Student: How can a helical binder grip a beta sheet whose exposed hydrophobic side chains lie among charged ones? The target is the MalQ N-terminal beta-sandwich domain from Pasteurellaceae.

Its sequence: MKKSTQGRSLVPAQKTITHNQPLYIPLFLADPTQKKQVVWELAFEDGSRDSGKAKRNAINIPKGLPVGKHKFTIIAGEPLLSKGHKLYYCDLTVTP

The starting 86-residue minibinder: SEEEDEEENERLIKELIRIMIRIAALINEGYLERRSRRVRRRVRRAMRKADRIIRRGAATRDLRRFIRMVKMMARELEEFRRRHNQ

Co-folded model of the target and the binder:
């Protein structure tokens, strides 16, 4: 049975990478001419946090993220806090 | 030095993003909608300014001042949530 249930999330709900891979998430916009501001926060397992902006319709965080299970929060909108802004959550697992 | 100011500006932009995400989460949970019209307008105006700063930048001194204000705004919403979360 094929289900066409559309989780239209801008990001996957879960992602696994190795420590020596970058975190790369392409952002597929319905209208490629639309300029969408996307910002993110990464909450590491140890409690520390980092944040940044998407560039060139992608989130790209250099390799070297610590091994562990982390929480990744993304907000997208134009402007970010218009009535239509969206929050997305991703469970990030970084393996050896 | 100019290098120190640029590093500080970068840190402050990262901090502003974190505060924006905190406030956005509170809005999505409905805690801004329960506040007065004055509070809602103030928060929306501040967040539009935050968006402009993230897009275009701001002088470090202005950014420090703005971050102080939006931190207090986030704390007020979090306190409201704490008092009304049943």
């Amino acid at each position: 049975m094929k289900k066409s249930t559309q989780g239209r999330s801008l990001v996957p709900a879960q992602k696994t990478i190795t420590h020596n891979q970058p975190l790369y998430i392409p952002l597929f916009l319905a209208d490629p001419t639309q300029k969408k501001q996307v910002v993110w926060e990464l909450a590491f397992e140890d409690g520390s946090r980092d944040s940044g902006k998407a560039k060139r319709n992608a989130i790209n965080i250099p390799k070297g993220l610590p091994v562990g299970k982390h929480k990744f929060t993304i907000i997208a909108g134009e402007p970010l806090l218009s009535k239509g802004h969206k929050l997305y959550y991703c469970d990030l697992t970084v393996t050896p | 030095s100019e290098e120190e100011d640029e590093e500080e500006n970068e840190r402050l932009i990262k901090e502003l993003i974190r505060i924006m995400i905190r406030i956005a989460a509170l809005i999505n949970e409905g805690y801004l909608e329960r506040r007065s019209r004055r509070v809602r307008r103030r928060v929306r105006r501040a967040m539009r300014k935050a968006d402009r700063i993230i897009r275009r930048g701001a002088a470090t001194r202005d950014l420090r001042r703005f971050i102080r204000m939006v931190k207090m705004m986030a704390r007020e919403l979090e306190e409201f949530r704490r008092r009304h979360n049943q």

Tutor: It has to cover nonpolar surface while giving polar groups partners or access to water. Here two binder helices face the target's strands and loops. All structures and effects we discuss come from computation, not experiment.

Student: Taking the start as the reference, evaluate the effect of I17T on affinity.

Tutor: Predicted affinity decreases sharply. Ile17, in the binder's first helix, rests against target Val39, Ser51 and Gly52. With threonine, no reliable binding arrangement emerges, suggesting that this patch needs a larger nonpolar side chain.

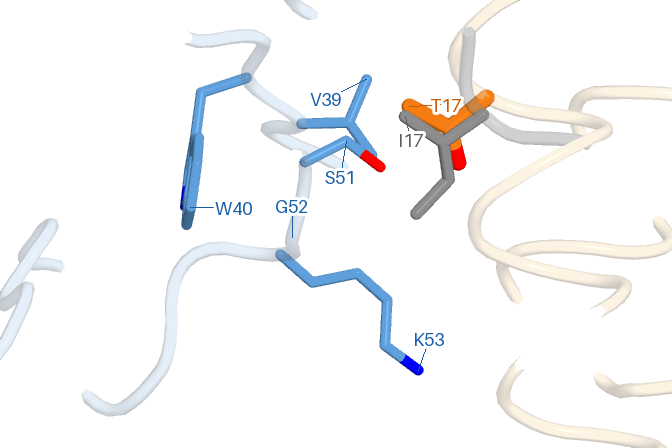
I17T, with the old side chain gray, the new one orange, and target residues including Val39, Ser51 and Gly52 blue. These views use one predicted model apiece and draw its polar contacts as dashes; a bond that most other predictions lack is treated as absent in the text.

Student: How does E15L+A25Q look for binding?

Tutor: Promising: modelled binding improves, making this candidate the reference. In the first helix, Ala25 only grazes target Leu87, whereas the longer glutamine lies against it. Binder position 15 has no lasting contact either way, and binder Arg18 gains a salt bridge to target Glu41. Neither swap can be credited alone.

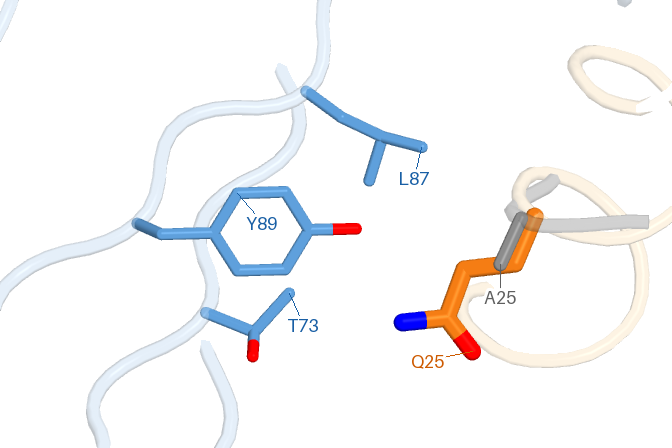
A25Q beside target Thr73, Leu87 and Tyr89.

Student: Which direction does affinity move with N28D+D51S?

Tutor: Upward, in the prediction, so both swaps join the reference. Binder Asp28 keeps asparagine's hydrogen bond to target His85 and contact with Leu87. In the second helix, serine trades aspartate's hydrogen bonds to target Gln37 for contact with Glu78. Removing negative charge near that glutamate may help, though the swaps aren't separated.

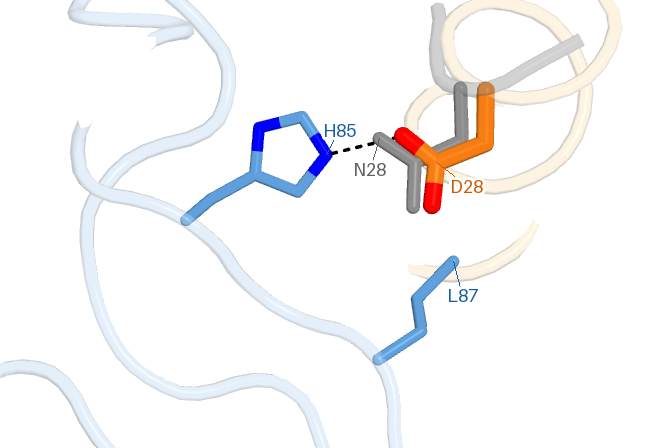
N28D beside target His85 and Leu87.

Student: Does R18P+Q25G make this a weaker binder?

Tutor: Yes, it is predicted to be weaker. Proline still touches target Glu41 but loses arginine's salt bridge, while glycine gives up glutamine's hydrogen bond to target Tyr89 and most contact with Leu87. Both also tend to destabilize helices.

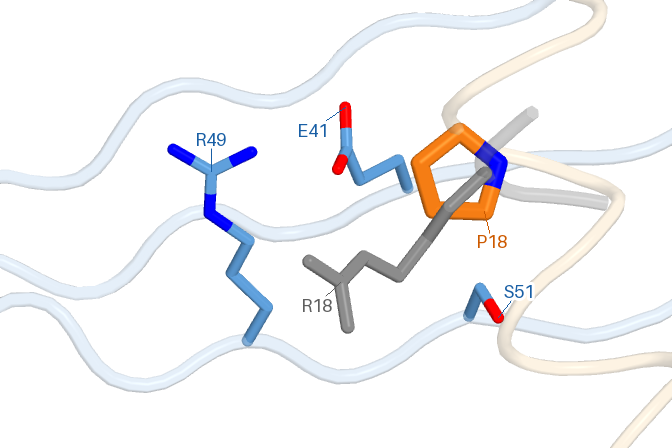
R18P near target Glu41, Arg49 and Ser51.

Student: Can you tell me whether A24S improves or worsens binding?

Tutor: It worsens computed binding. Binder Ala24 sits against target Leu87; serine meets Ile75 and His85 instead, and binder Asp28 loses its hydrogen bond to that histidine. A hydroxyl may fit poorly in this largely nonpolar spot.

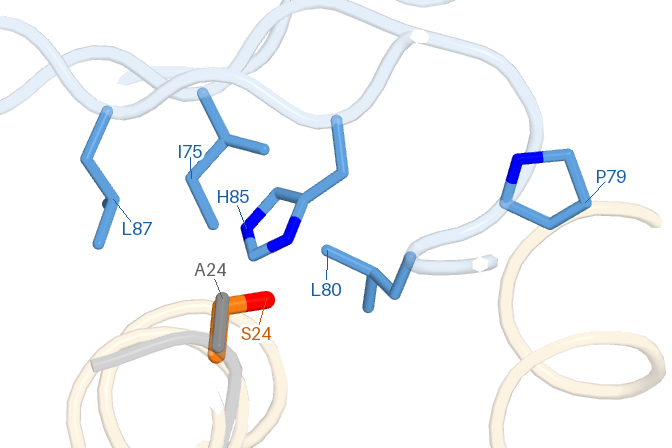
A24S among target Ile75, His85 and Leu87.

Student: What effect does I54W+R55M have on affinity?

Tutor: Predicted affinity decreases. In the second helix, tryptophan preserves Ile54's backbone hydrogen bond to target Lys53 but leans on Val39 instead of that lysine. Methionine meets target Gln37, which arginine only skims. Binder Ile21 loses contact with target Val39, so the bulky ring may be intruding.

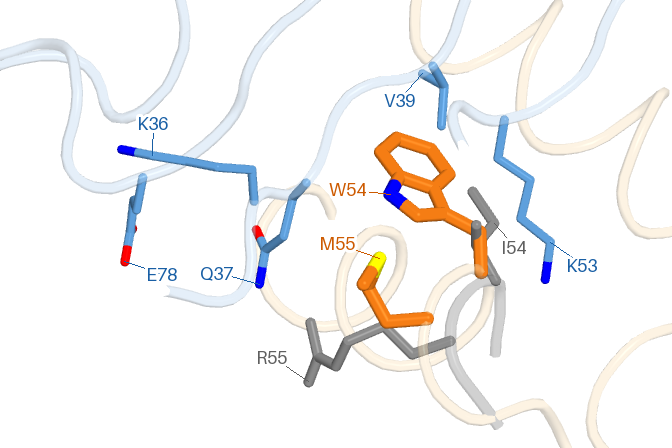
I54W+R55M near target Gln37, Val39 and Lys53.

Student: How does binding look with K14Q+I17G?

Tutor: Very poor; modelled binding deteriorates greatly. Glutamine still hydrogen-bonds to target Ser51 but lacks Lys14's salt bridge to target Asp50. Glycine, having no side chain, surrenders nearly all of Ile17's packing. Either loss could matter.

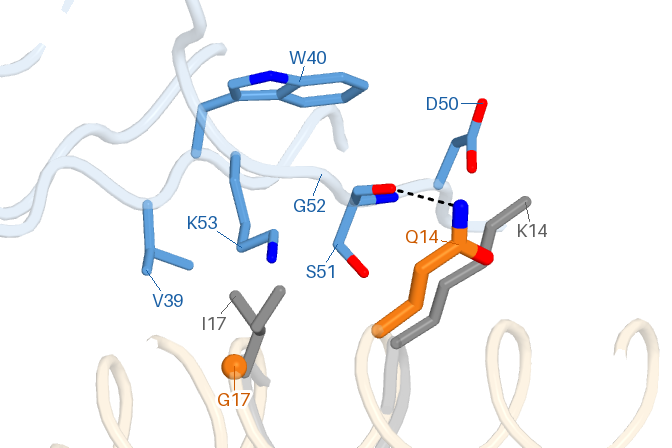
K14Q+I17G opposite target Val39, Asp50, Ser51 and Gly52.

Student: Which way does I21M move affinity?

Tutor: Steeply downward, as computed. Ile21, in the first helix, nestles against target Val39, Trp40, Glu41 and Ile75. Methionine reaches all these plus Thr73, but binder Arg18 loses its salt bridge to target Glu41. Isoleucine's compact, branched shape may matter more than extra reach.

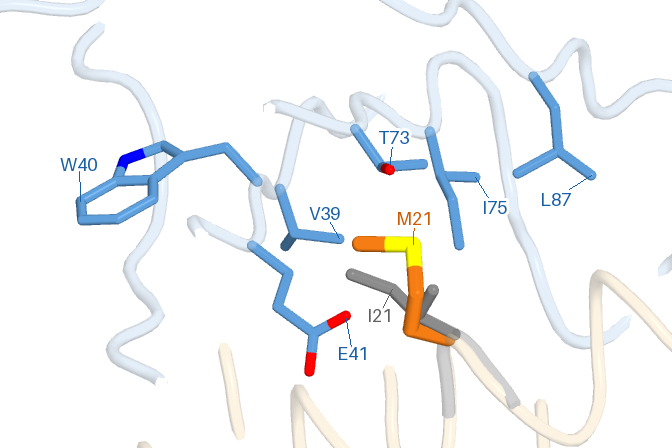
I21M against target Val39, Trp40, Glu41, Thr73 and Ile75.

Student: Does K14I+R18L weaken binding?

Tutor: Yes, it is expected to be far weaker. Binder Lys14 and Arg18 pair with target Asp50 and Glu41, respectively. Hydrocarbon side chains cannot replace those salt bridges, which may explain why this candidate finds no convincing placement.

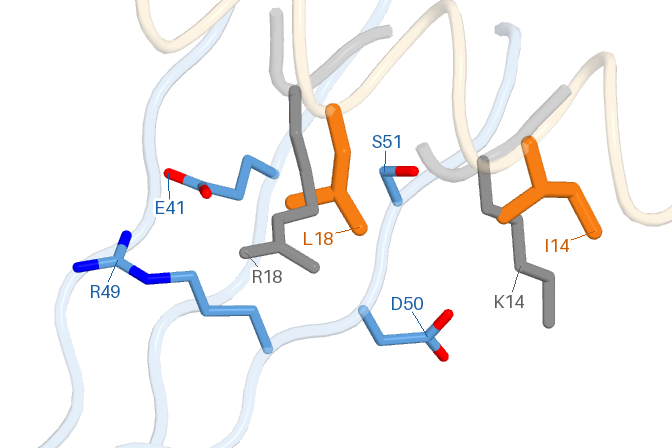
K14I+R18L near target Glu41, Arg49, Asp50 and Ser51.

Student: Does R48Y+S51R improve or worsen binding?

Tutor: Neither; the prediction looks about neutral, so the reference stays. Binder position 48 makes no persistent contact before or after. Arg51 exchanges serine's contact with target Glu78 for hydrogen bonds involving target Gln37 and Gly84. The binder shifts, gaining a salt bridge from its Asp28 to target Lys83 while its Lys14, Ile17 and Ile21 lose contacts. Gains and losses plausibly cancel.

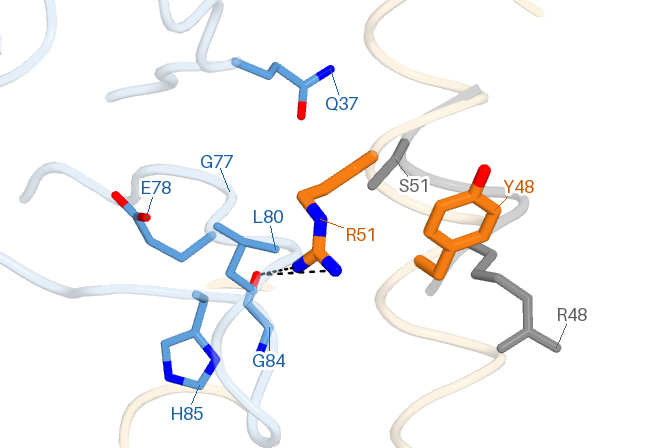
R48Y+S51R with target Gln37, Glu78 and Gly84.

Student: Evaluate M20R+M47F for affinity.

Tutor: Computed affinity decreases greatly. These methionines, one on each binder helix, both press against target Pro79. Neither replacement does: arginine merely brushes target Gln37, Val39 and Ile75, and phenylalanine His85. Flexible, nonpolar side chains seem to suit that loop.

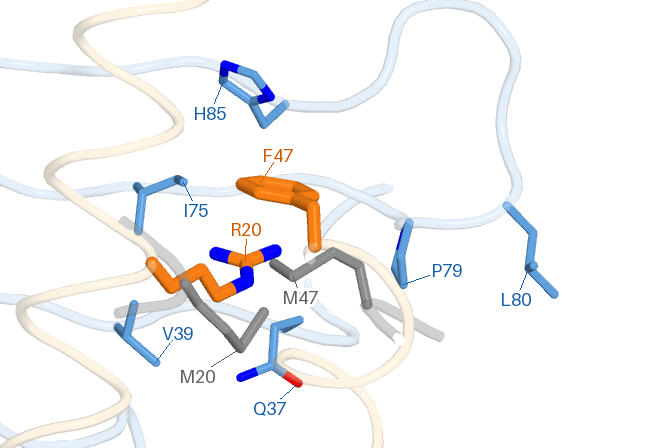
M20R+M47F around target Ile75, Pro79 and His85.

Student: How does K14I+I21T look?

Tutor: Very poor; predicted binding deteriorates badly, and no dependable complex emerges. The pair removes the charge facing target Asp50 and puts a smaller, polar residue where isoleucine covers target Val39 and Ile75. Both changes may contribute.

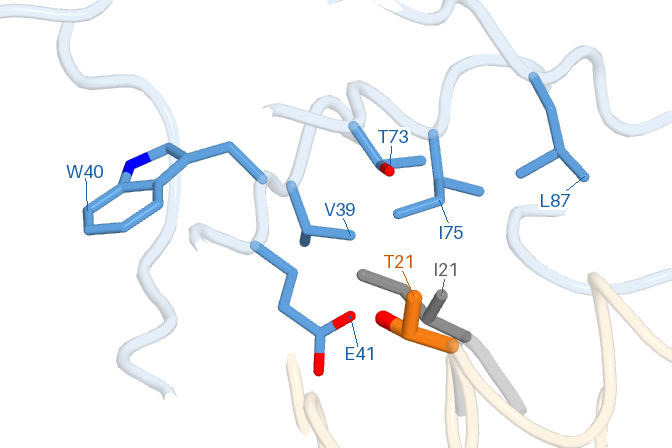
I21T facing target Val39, Trp40, Glu41 and Ile75.

Student: Where does affinity go with I54K?

Tutor: Far downward, in the model. Binder Ile54 lies along target Lys53 and makes a backbone hydrogen bond with it, whereas lysine scarcely reaches it. Repulsion between the positive charges is a reasonable inference.

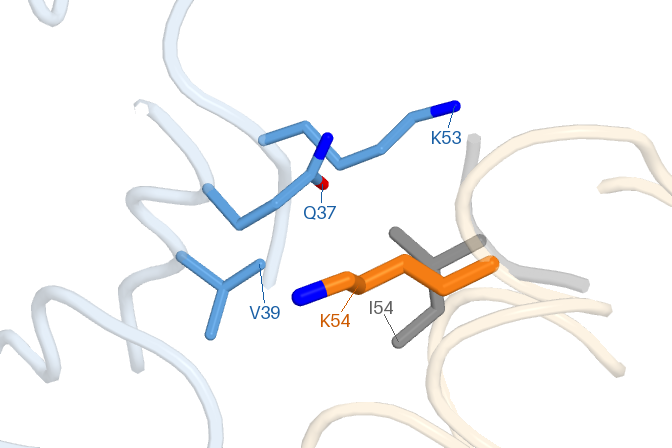
I54K near target Gln37, Val39 and Lys53.

Student: Does I27H make the binder weaker?

Tutor: No, it is predicted to be stronger, and it becomes the reference. Ile27, late in the first helix, only skims target Pro79 and His85, while histidine settles against target Leu80. Its flat, polar ring may suit this loop's edge better.

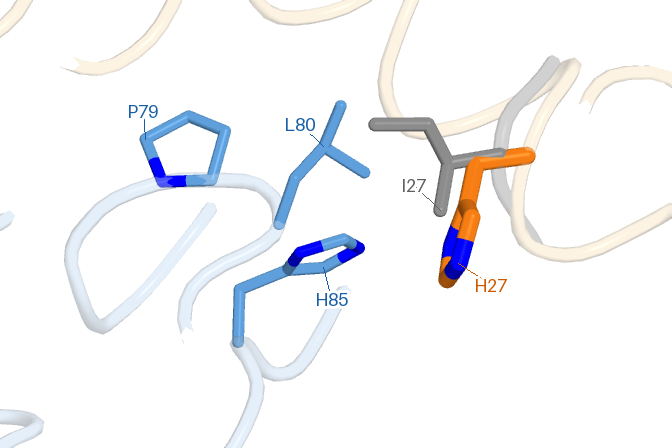
I27H beside target Pro79, Leu80 and His85.

Student: Is binding better or worse with I21A+R48E?

Tutor: Much worse, by prediction. Alanine retains contact with target Ile75 but loses Val39 and Trp40, probably leaving a gap. Binder Glu48 sits more fully against target Leu81 than arginine does, but binder Asp28 and Arg44 lose packing against target His85 and Leu80, respectively.

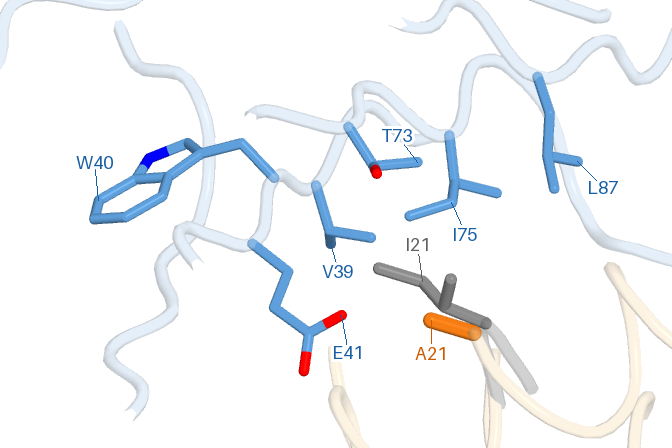
I21A opposite target Val39, Trp40 and Ile75.

Student: What is the effect of H27T+I54W on affinity?

Tutor: Modelled affinity decreases sharply. Threonine loses histidine's contact with target Leu80. Tryptophan adds contacts with target Val39 and Pro79, yet binder Ser51 and Arg55 both let go of target Glu78. The added contacts apparently don't repay those losses.

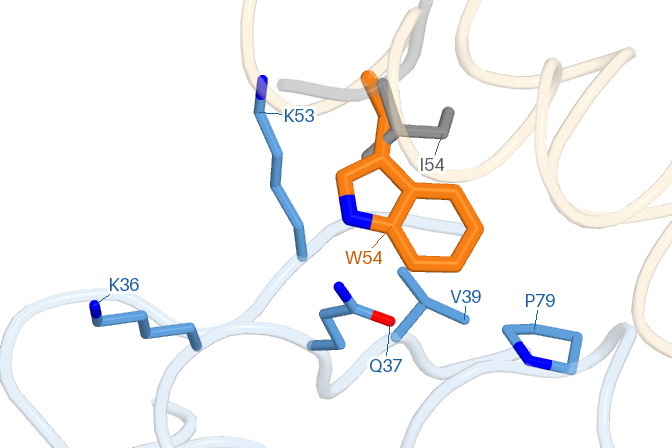
I54W among target Gln37, Val39, Lys53 and Pro79.

Student: Which design comes out best overall?

Tutor: The one carrying E15L+A25Q+I27H+N28D+D51S. It is predicted to bind far better than the start, with a confidently modelled interface.

Its sequence: SEEEDEEENERLIKLLIRIMIRIAQLHDEGYLERRSRRVRRRVRRAMRKASRIIRRGAATRDLRRFIRMVKMMARELEEFRRRHNQ

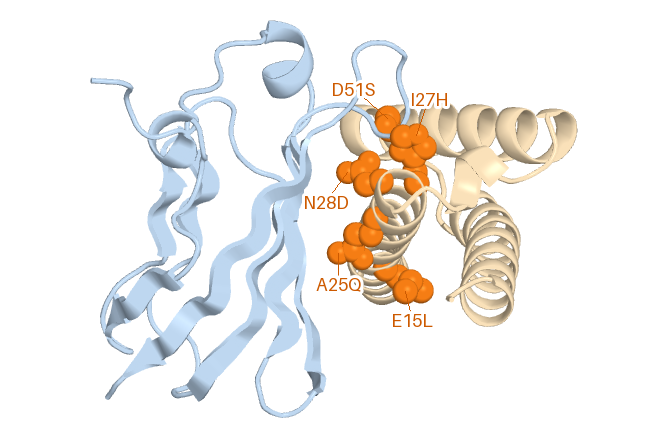
The whole final complex, with the target pale blue, the binder pale orange, and side chains that differ from the start as orange spheres.

Student: So what does this target want from a binder?

Tutor: The predictions favor a hydrophobic center, with binder Ile17 and Ile21 covering the strands around target Val39. Beside it, they favor positive side chains at binder positions 14 and 18, facing target Asp50 and Glu41, although that evidence comes from paired swaps.

Along the target's stretch from Glu78 to Leu87, they favor a small alanine at binder position 24 and histidine at 27. Binder Met20, Met47, Gln25, Asp28 and Ser51 also belong to the best design, but their support comes only from combinations, and position 51 appears to tolerate arginine. Binder position 54 does best with isoleucine, a medium-sized nonpolar partner for target Lys53.

The predictions argue against shrinking or adding polarity to binder positions 17 and 21, and against methionine at 21, serine at 24 or lysine at 54. Candidates with proline or glycine in the first helix, or tryptophan at 54, also fare worse. A larger side chain can touch more of this target and still lower predicted affinity, so check what its neighbors lose.